# Substitutions in a minibinder for a MarR family regulator

A tryptophan is the lone aromatic residue at this site on a MarR family transcriptional regulator from Actinomycetota. Around it lies a mostly helical surface of small, hydrophobic and charged side chains, faced by the second and third helices of an 83-residue minibinder.

Target sequence: MIDSARTEVEQGLYQSRWERATPTQWAFMSAMAIDNDAPSSMAELVTRLGKERTTDLSVNRRDLIRSGHIYTPERGFVAVTVPGMADFIARQGE

Starting binder: NNVKKLSKEEIQEKIIQIAAENGLTFSEDTLKKYTRIAYIIYSLLFDDIVESSPSPEAAEIKLEKLLRSIGLSFVEKLEELEN

In silico complex, binder last:
């Protein structure tokens, strides 16, 4: 089944963001998708991405904040700026 | 010679195994969602892990650790919902 209105939203908003981010940045955001739209702790993201420490993610976190993909709702946490990103990311695996 | 890149189906099998080791079975819809997420993370990080690893053996260990970490995160989320 094809939903043209949903596809247009995904094309205009999420597809543009998908094309601009690096594979490592999208892996970061895909690990956030486990929490859906709720904030993700940096400690859990380190584990989900097979890294050793939070500083291993510092460059990707900084770049995603600068690009407006994520923000820090409180110390040690990140969240997506646009709701529904987790659903978009999950659909990319189809 | 080269590091084998797992298929989506092989990743799903590992997620099922990790859940079973922890006494859990995901519903069909949950397994489909978690498999998609794991496949994306694995696929996006595969080249970086292989290229940054000192050997194919080190890359394989890192990729296995990655999938186990993802699978255990899914188990933790499901256990939170069931309790």
């Amino acid at each position: 089944m094809i939903d043209s209105a949903r596809t247009e939203v995904e094309q205009g908003l999420y597809q543009s963001r998908w094309e601009r981010a690096t594979p490592t940045q999208w892996a970061f955001m895909s690990a956030m998708a486990i929490d859906n739209d709720a904030p993700s702790s940096m400690a859990e993201l380190v584990t989900r991405l097979g890294k050793e420490r939070t500083t291993d993610l510092s460059v990707n976190r900084r770049d995603l904040i600068r690009s407006g993909h994520i923000y820090t709702p409180e110390r040690g946490f990140v969240a997506v700026t646009v709701p529904g990103m987790a659903d978009f990311i999950a659909r990319q695996g189809e | 010679n080269n590091v084998k890149k797992l298929s989506k189906e092989e990743i799903q099998e590992k997620i099922i195994q990790i859940a079973a080791e922890n006494g859990l079975t995901f519903s069909e819809d949950t397994l489909k969602k978690y498999t998609r997420i794991a496949y994306i993370i694995y696929s996006l990080l595969f080249d970086d892990i292989v290229e940054s690893s000192p050997s194919p053996e080190a890359a394989e260990i890192k990729l296995e650790k990655l999938l186990r970490s993802i699978g255990l995160s899914f188990v933790e989320k499901l256990e939170e919902l069931e309790n």

Every structure here is computed, and every verdict comes from a prediction about the interface, with no affinity measured. Each design is built on the running best and compared with it, and its substitutions are kept only if it takes that place.

## R36E

Binder R36, in helix 2, rests against target A90, G93 and E94 and forms a salt bridge with E94. What happens when its charge is reversed?

The design is less likely to bind, by the model. Glutamate touches the same residues and hydrogen-bonds to the backbone of E94, but that probably cannot repay the exchange of a salt bridge for two neighboring acids.

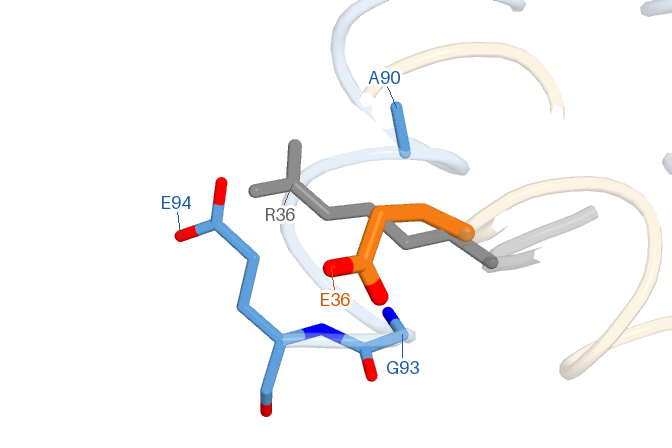
R36E beside target A90, G93 and E94, with the old side chain gray, the new one orange and the target's residues blue. Here and below, any dashes link polar atoms that lie close in one sampled model; the discussion ignores those that don't recur across predictions.

## K33P, I37N and F74L

Binder K33 hydrogen-bonds to target N36, while binder I37 and F74 lie against target A33 and I34, respectively. How do proline, asparagine and leucine fare in their places?

The predicted effect is strongly negative, and the binder's placement is too uncertain to read contacts from. Proline may disrupt helix 2, and asparagine puts a polar group at a hydrophobic contact, but the causes cannot be separated.

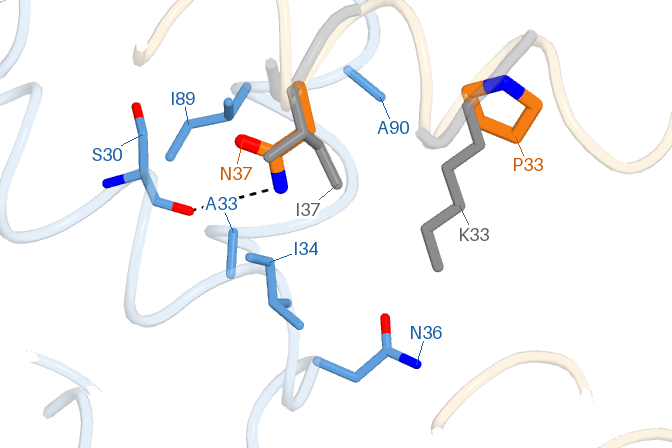
I37N and K33P near target A33, I34, N36 and A90.

## K32R, R36M and I41M

In binder helix 2, K32 has no lasting partner, R36 pairs with target E94, and I41 covers target S30 and A31. What do an arginine and two methionines change?

The design is about as likely to bind, by the model. R32 grazes target A90 and E94. M36 gives up the salt bridge and lies along target I89, A90, Q92 and G93, while M41 extends to target R48 and L49. Binder K8 loses its hydrogen bond to the backbone of target G93. New packing may offset the lost polar contacts, so the salt bridge seems dispensable in this combination.

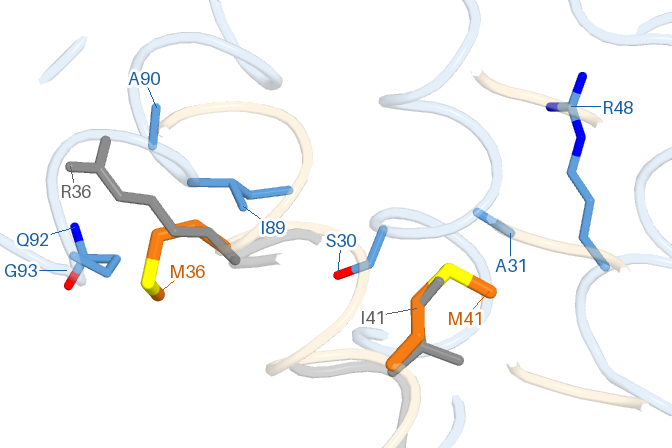
I41M and R36M with target S30, A31, R48, I89, A90, Q92 and G93.

## L44R

Binder L44, in helix 2, meets target P23, A27 and the tryptophan, W26. How does a charged side chain do here?

The predicted effect is neutral. Arginine keeps P23 and W26 but loses A27. Its hydrocarbon stem can probably stand in for much of the leucine.

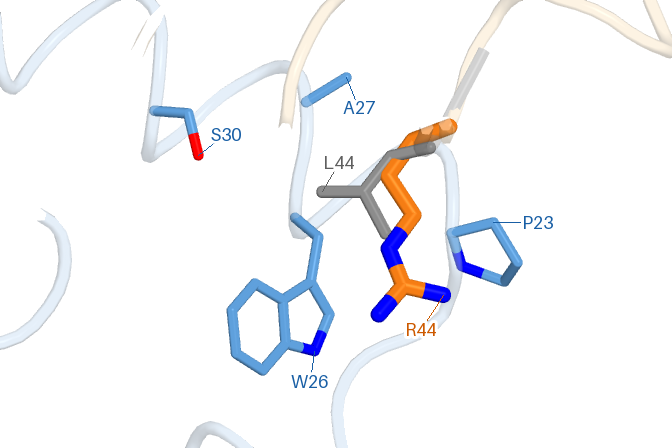
L44R beside target P23, W26, A27 and S30.

## R36L, I37L and L66F

Binder R36 pairs with target E94, binder I37 touches target A33, and binder L66, in helix 3, touches target L49. What follows from two leucines and a phenylalanine?

Binding becomes less likely, by the model, which finds no reliable arrangement of the two chains. Losing the salt bridge or reshaping the hydrophobic contacts could be responsible.

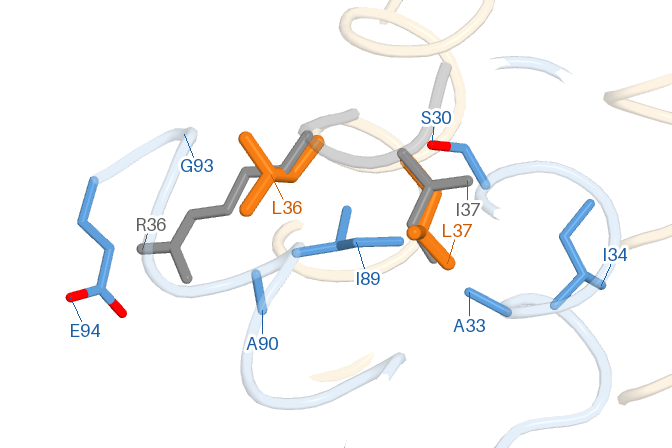
R36L and I37L near target A33, I34, A90, G93 and E94.

## K32Y

Binder K32 makes no consistent contact with the target. Does an aromatic ring here make a difference?

The predicted effect is negligible. Tyrosine only brushes target E94, and binder R36 gains a hydrogen bond to the backbone of target A90. Position 32 seems too peripheral to matter much, and the starting binder remains the running best.

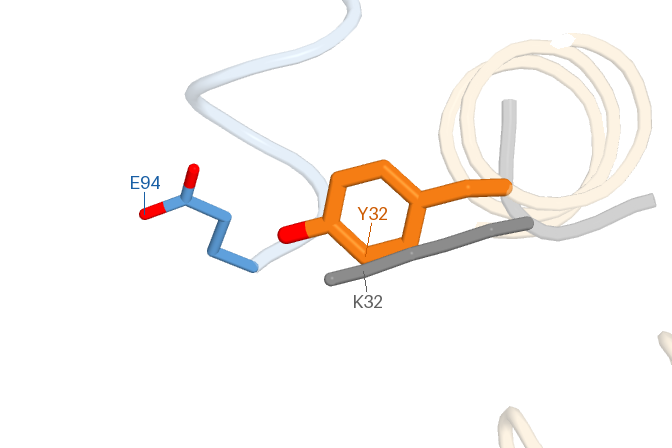
K32Y beside target E94.

## K33R

Binder K33, in helix 2, hydrogen-bonds to target N36. What does exchanging one positive side chain for another do?

The design is far more likely to bind, by the model, and becomes the running best. Arginine keeps the bond to N36 and adds a salt bridge with target D87. Its broad guanidinium group offers several hydrogen-bond donors, which probably lets it serve both partners. The gain comes despite binder K77 slipping off target I34.

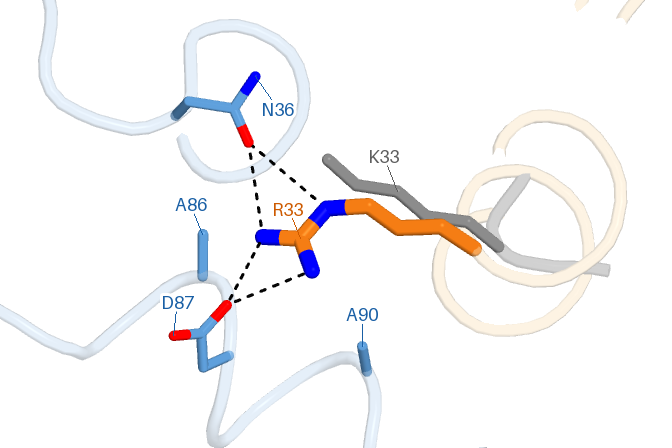
K33R with target N36, A86, D87 and A90.

## R33K, Y39F and K77R

Binder R33 links target N36 and D87. Binder Y39, in helix 2, grazes target G93, and binder K77, in helix 3, forms a salt bridge with target D35. How do three conservative substitutions compare?

Their predicted effect is negative. K33 holds only N36, F39 settles against G93, and R77 merely skims target I34 and D35. The salt bridges to D87 and D35 are both gone, a plausible cause that fits the earlier advantage of arginine at position 33.

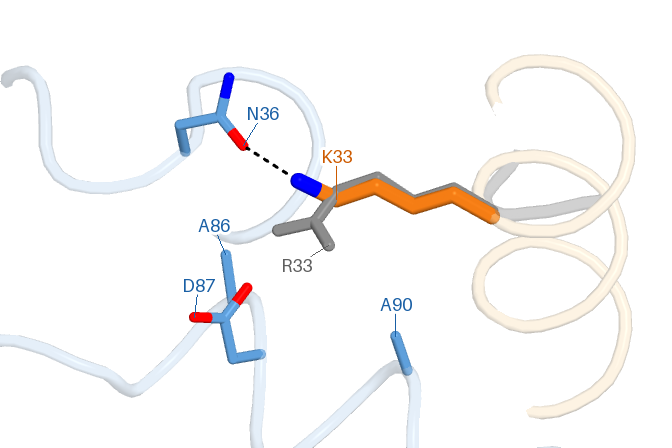
R33K with target N36, A86, D87 and A90.

## E13K, E28P and L81E

Binder E13, E28 and L81 sit in helices 1, 2 and 3, and none regularly touches the target. Do changes of charge and a proline register from there?

By the model, the chance of binding is essentially unchanged. K13 and P28 stay clear of the target, and E81 makes only glancing contact with target N36. These positions probably contribute little to the interface.

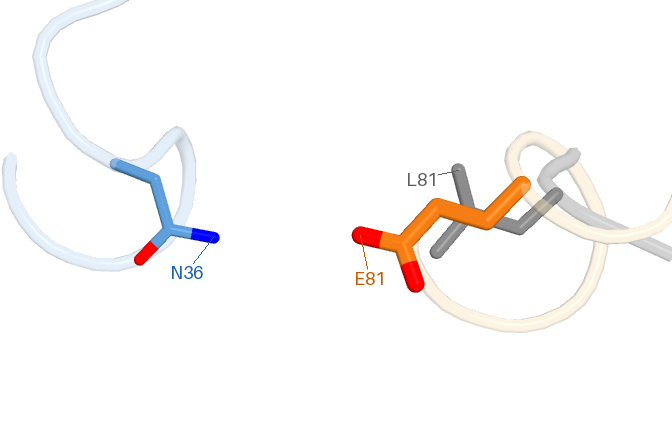
L81E beside target N36.

## R36Q, Y39F and K77E

Binder R36 and K77 pair with target E94 and D35, and binder Y39 brushes target G93. What comes of glutamine, glutamate and phenylalanine, respectively?

The design is much less likely to bind, by the model, and the binder shifts on the target. Q36 retains only target A90, F39 loses touch, and E77 puts a negative charge near D35. Binder K8 also lets go of G93. Removing both salt bridges while adding repulsion is the likely explanation.

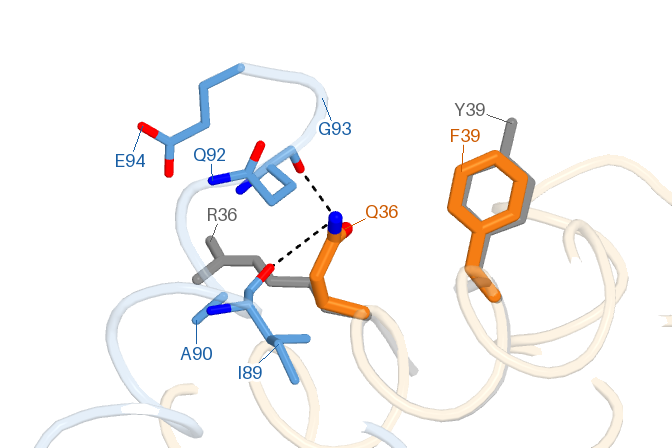
R36Q and Y39F near target I89, A90, Q92, G93 and E94.

## I37Y, Y39R and L66F

Binder I37 and L66 contact target A33 and L49, respectively, with binder Y39 at the edge of target G93. How does the interface respond to two new rings and an arginine?

The predicted effect is heavily negative. Y37 spreads over target A33, I34, I89 and A90 and hydrogen-bonds to the backbone of target A86. F66 adds target R48, while R39 finds no partner. However, binder R33 loses its bond to target N36, and binder K8 its bond to G93. The added bulk may displace contacts worth more than those it makes.

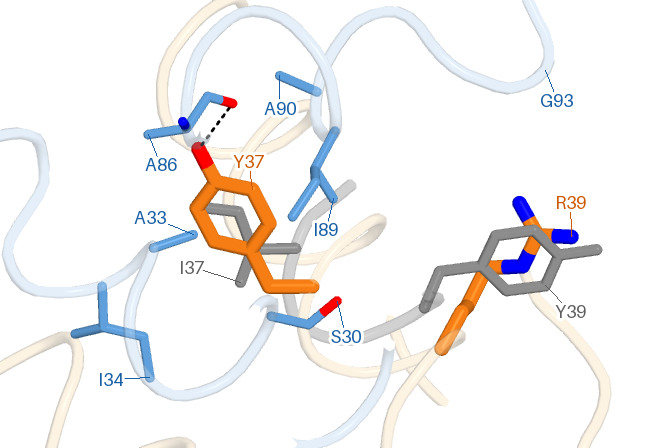
I37Y and Y39R among target A33, I34, A86, I89, A90 and G93.

## I37L, Y39F and K77N

Binder I37 sits against target A33, binder Y39 skims target G93, and binder K77 pairs with target D35. What do leucine, phenylalanine and asparagine bring?

Binding is far less likely, by the model. L37 reaches target I34 and I89 as well as A33, and F39 drifts out of contact. N77 hydrogen-bonds to the backbone of I34 but cannot replace the salt bridge. That loss is a reasonable suspect, though I37L and Y39F also appear in earlier unfavorable designs.

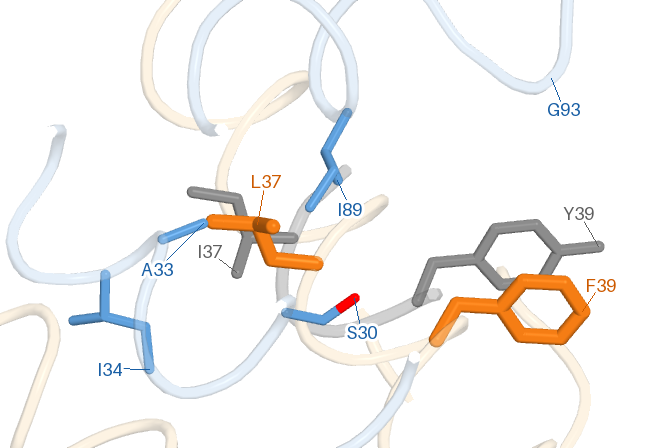
I37L and Y39F near target A33, I34, I89 and G93.

## R33F, Y39H and S69K

Binder R33 holds target N36 and D87, binder Y39 lightly touches target G93, and binder S69, in helix 3, rests on target T47. How do phenylalanine, histidine and lysine compare?

The predicted effect is large and negative. F33 lies against target A86 and A90, but its ring can replace neither polar link. H39 makes no lasting contact, K69 stays on T47, and binder R36 loses its salt bridge with target E94. Giving up arginine at position 33 probably accounts for part of the decline.

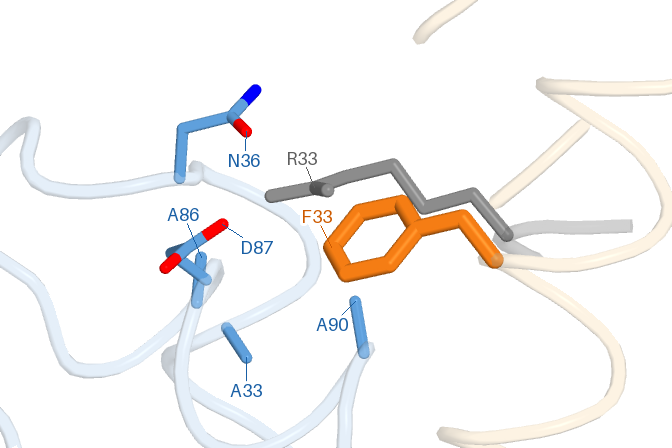
R33F with target A33, N36, A86, D87 and A90.

## R36E alongside R33

Binder R36 still touches target A90 and G93 and pairs with E94. How does reversing its charge play out now that the binder carries R33?

Again the design is less likely to bind, by the model. Glutamate keeps the same neighbors but sets its negative charge close to E94. Two unfavorable predictions for this lone substitution suggest that an acid is poorly suited here.

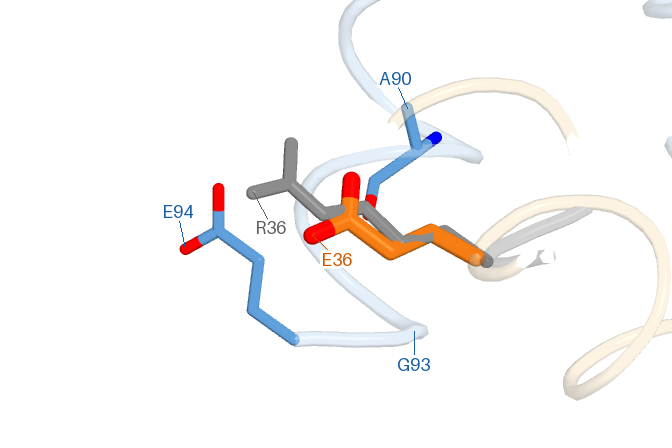
R36E beside target A90, G93 and E94.

## I37Y

Binder I37 lies against target A33. What does tyrosine do here on its own?

Its predicted effect is negative. The ring contacts target A33, I34, A86, I89 and A90, with a hydrogen bond to the backbone of A86, yet binder R33 again loses target N36. Tyrosine may crowd the arginine one helical turn away. The milder decline than with Y39R and L66F suggests that those carried a cost of their own.

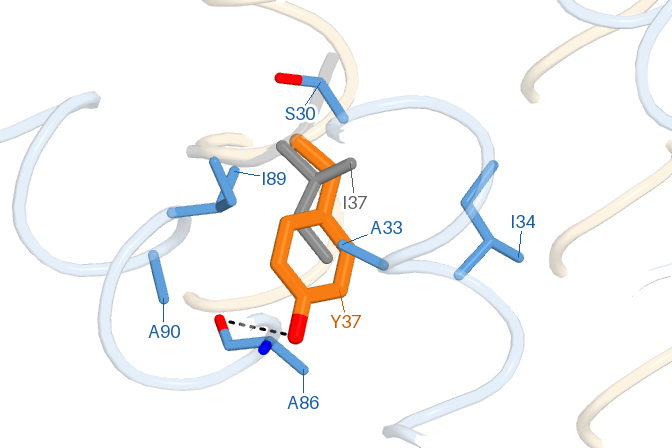
I37Y among target S30, A33, I34, A86, I89 and A90.

## I40L, L44N and R68K

In binder helix 2, I40 touches target I89, Q92 and G93, and L44 touches target P23, W26 and A27. Binder R68, in helix 3, has no regular partner. What results from leucine, asparagine and lysine?

This design is more likely to bind, by the model, and all three substitutions enter the running best. L40 keeps its neighbors and reaches W26, N44 preserves the contacts leucine made, and K68 stays away from the target. Binder K77 also regains target I34. Leucine's different branching may fit position 40 better, but no substitution can be credited alone.

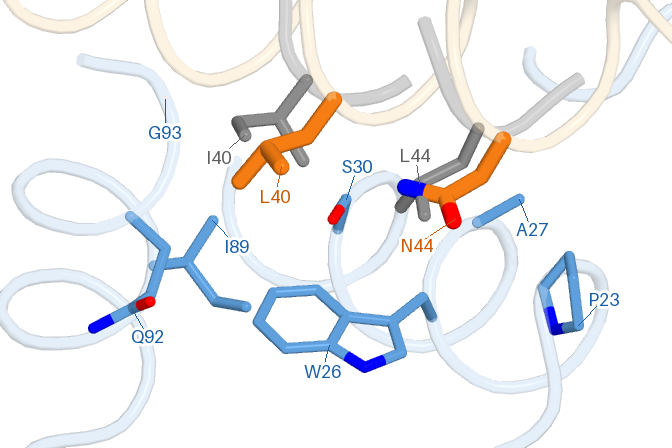
I40L and L44N with target P23, W26, A27, I89, Q92 and G93.

## S69N, S73A and F74I

Along binder helix 3, S69 meets target T47, S73 meets target R48, and F74 meets target I34. How do asparagine, alanine and isoleucine perform?

The predicted effect is positive, and this design becomes the running best. Each position keeps its partner, and N69 adds a hydrogen bond to the backbone of T47. Binder Y34 now touches target I34 and hydrogen-bonds to its backbone, perhaps because the smaller I74 leaves room. Binder E80 no longer sits near the like charge of target E44, though binder L40 loses target W26. The gain belongs to the three substitutions together.

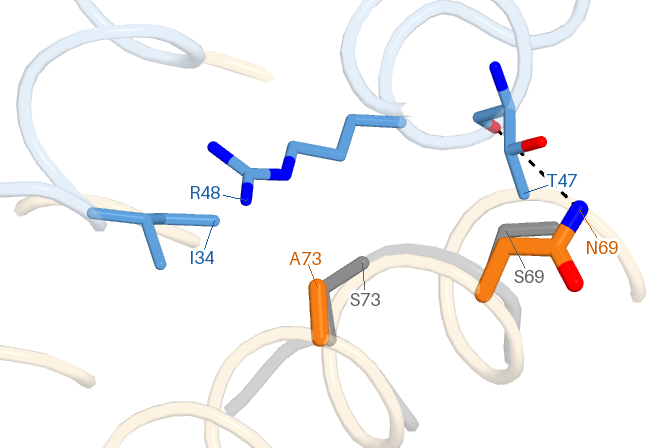
S73A and S69N with target I34, T47 and R48.

## What this target wants from a binder

The best design overall carries K33R, I40L, L44N, R68K, S69N, S73A and F74I. By the model, it is far more likely to bind than the starting binder, and its interface is predicted with confidence.

Final binder: NNVKKLSKEEIQEKIIQIAAENGLTFSEDTLKRYTRIAYLIYSNLFDDIVESSPSPEAAEIKLEKLLKNIGLAIVEKLEELEN

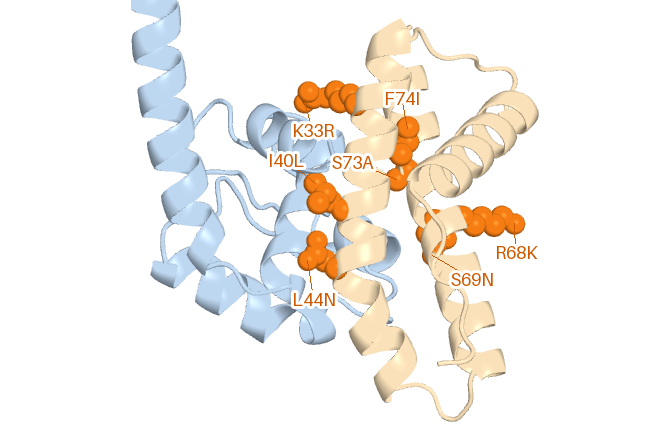
The whole final complex, with the target pale blue, the binder pale orange and the side chains that differ from the start as orange spheres.

The predictions favor positive side chains facing the target's acids. The clearest case is arginine at binder position 33, reaching target N36 and D87. Binder R36 pairs with target E94, although methionine is tolerated there in one combination. Binder K77 pairs with target D35, and every design replacing it fares worse, though none changes it alone.

For packing, the predictions favor medium-sized aliphatic residues: binder I37 at target A33 and A90, L40 at target I89, Q92 and G93, I41 at target S30 and A31, L45 and L66 at target L49, and I74 at target I34. Binder position 44, beside target W26, accepts leucine, arginine or asparagine. Hydrogen bonds from binder K8, Y34 and N69 to the target's backbone complete the modelled interface.

The predictions disfavor glutamate at binder position 36 and tyrosine at 37. Less certainly, they also argue against an acid at 77, proline or phenylalanine at 33, and replacing Y39. Above all, they discourage extra contact that comes at the expense of the polar links made by binder R33.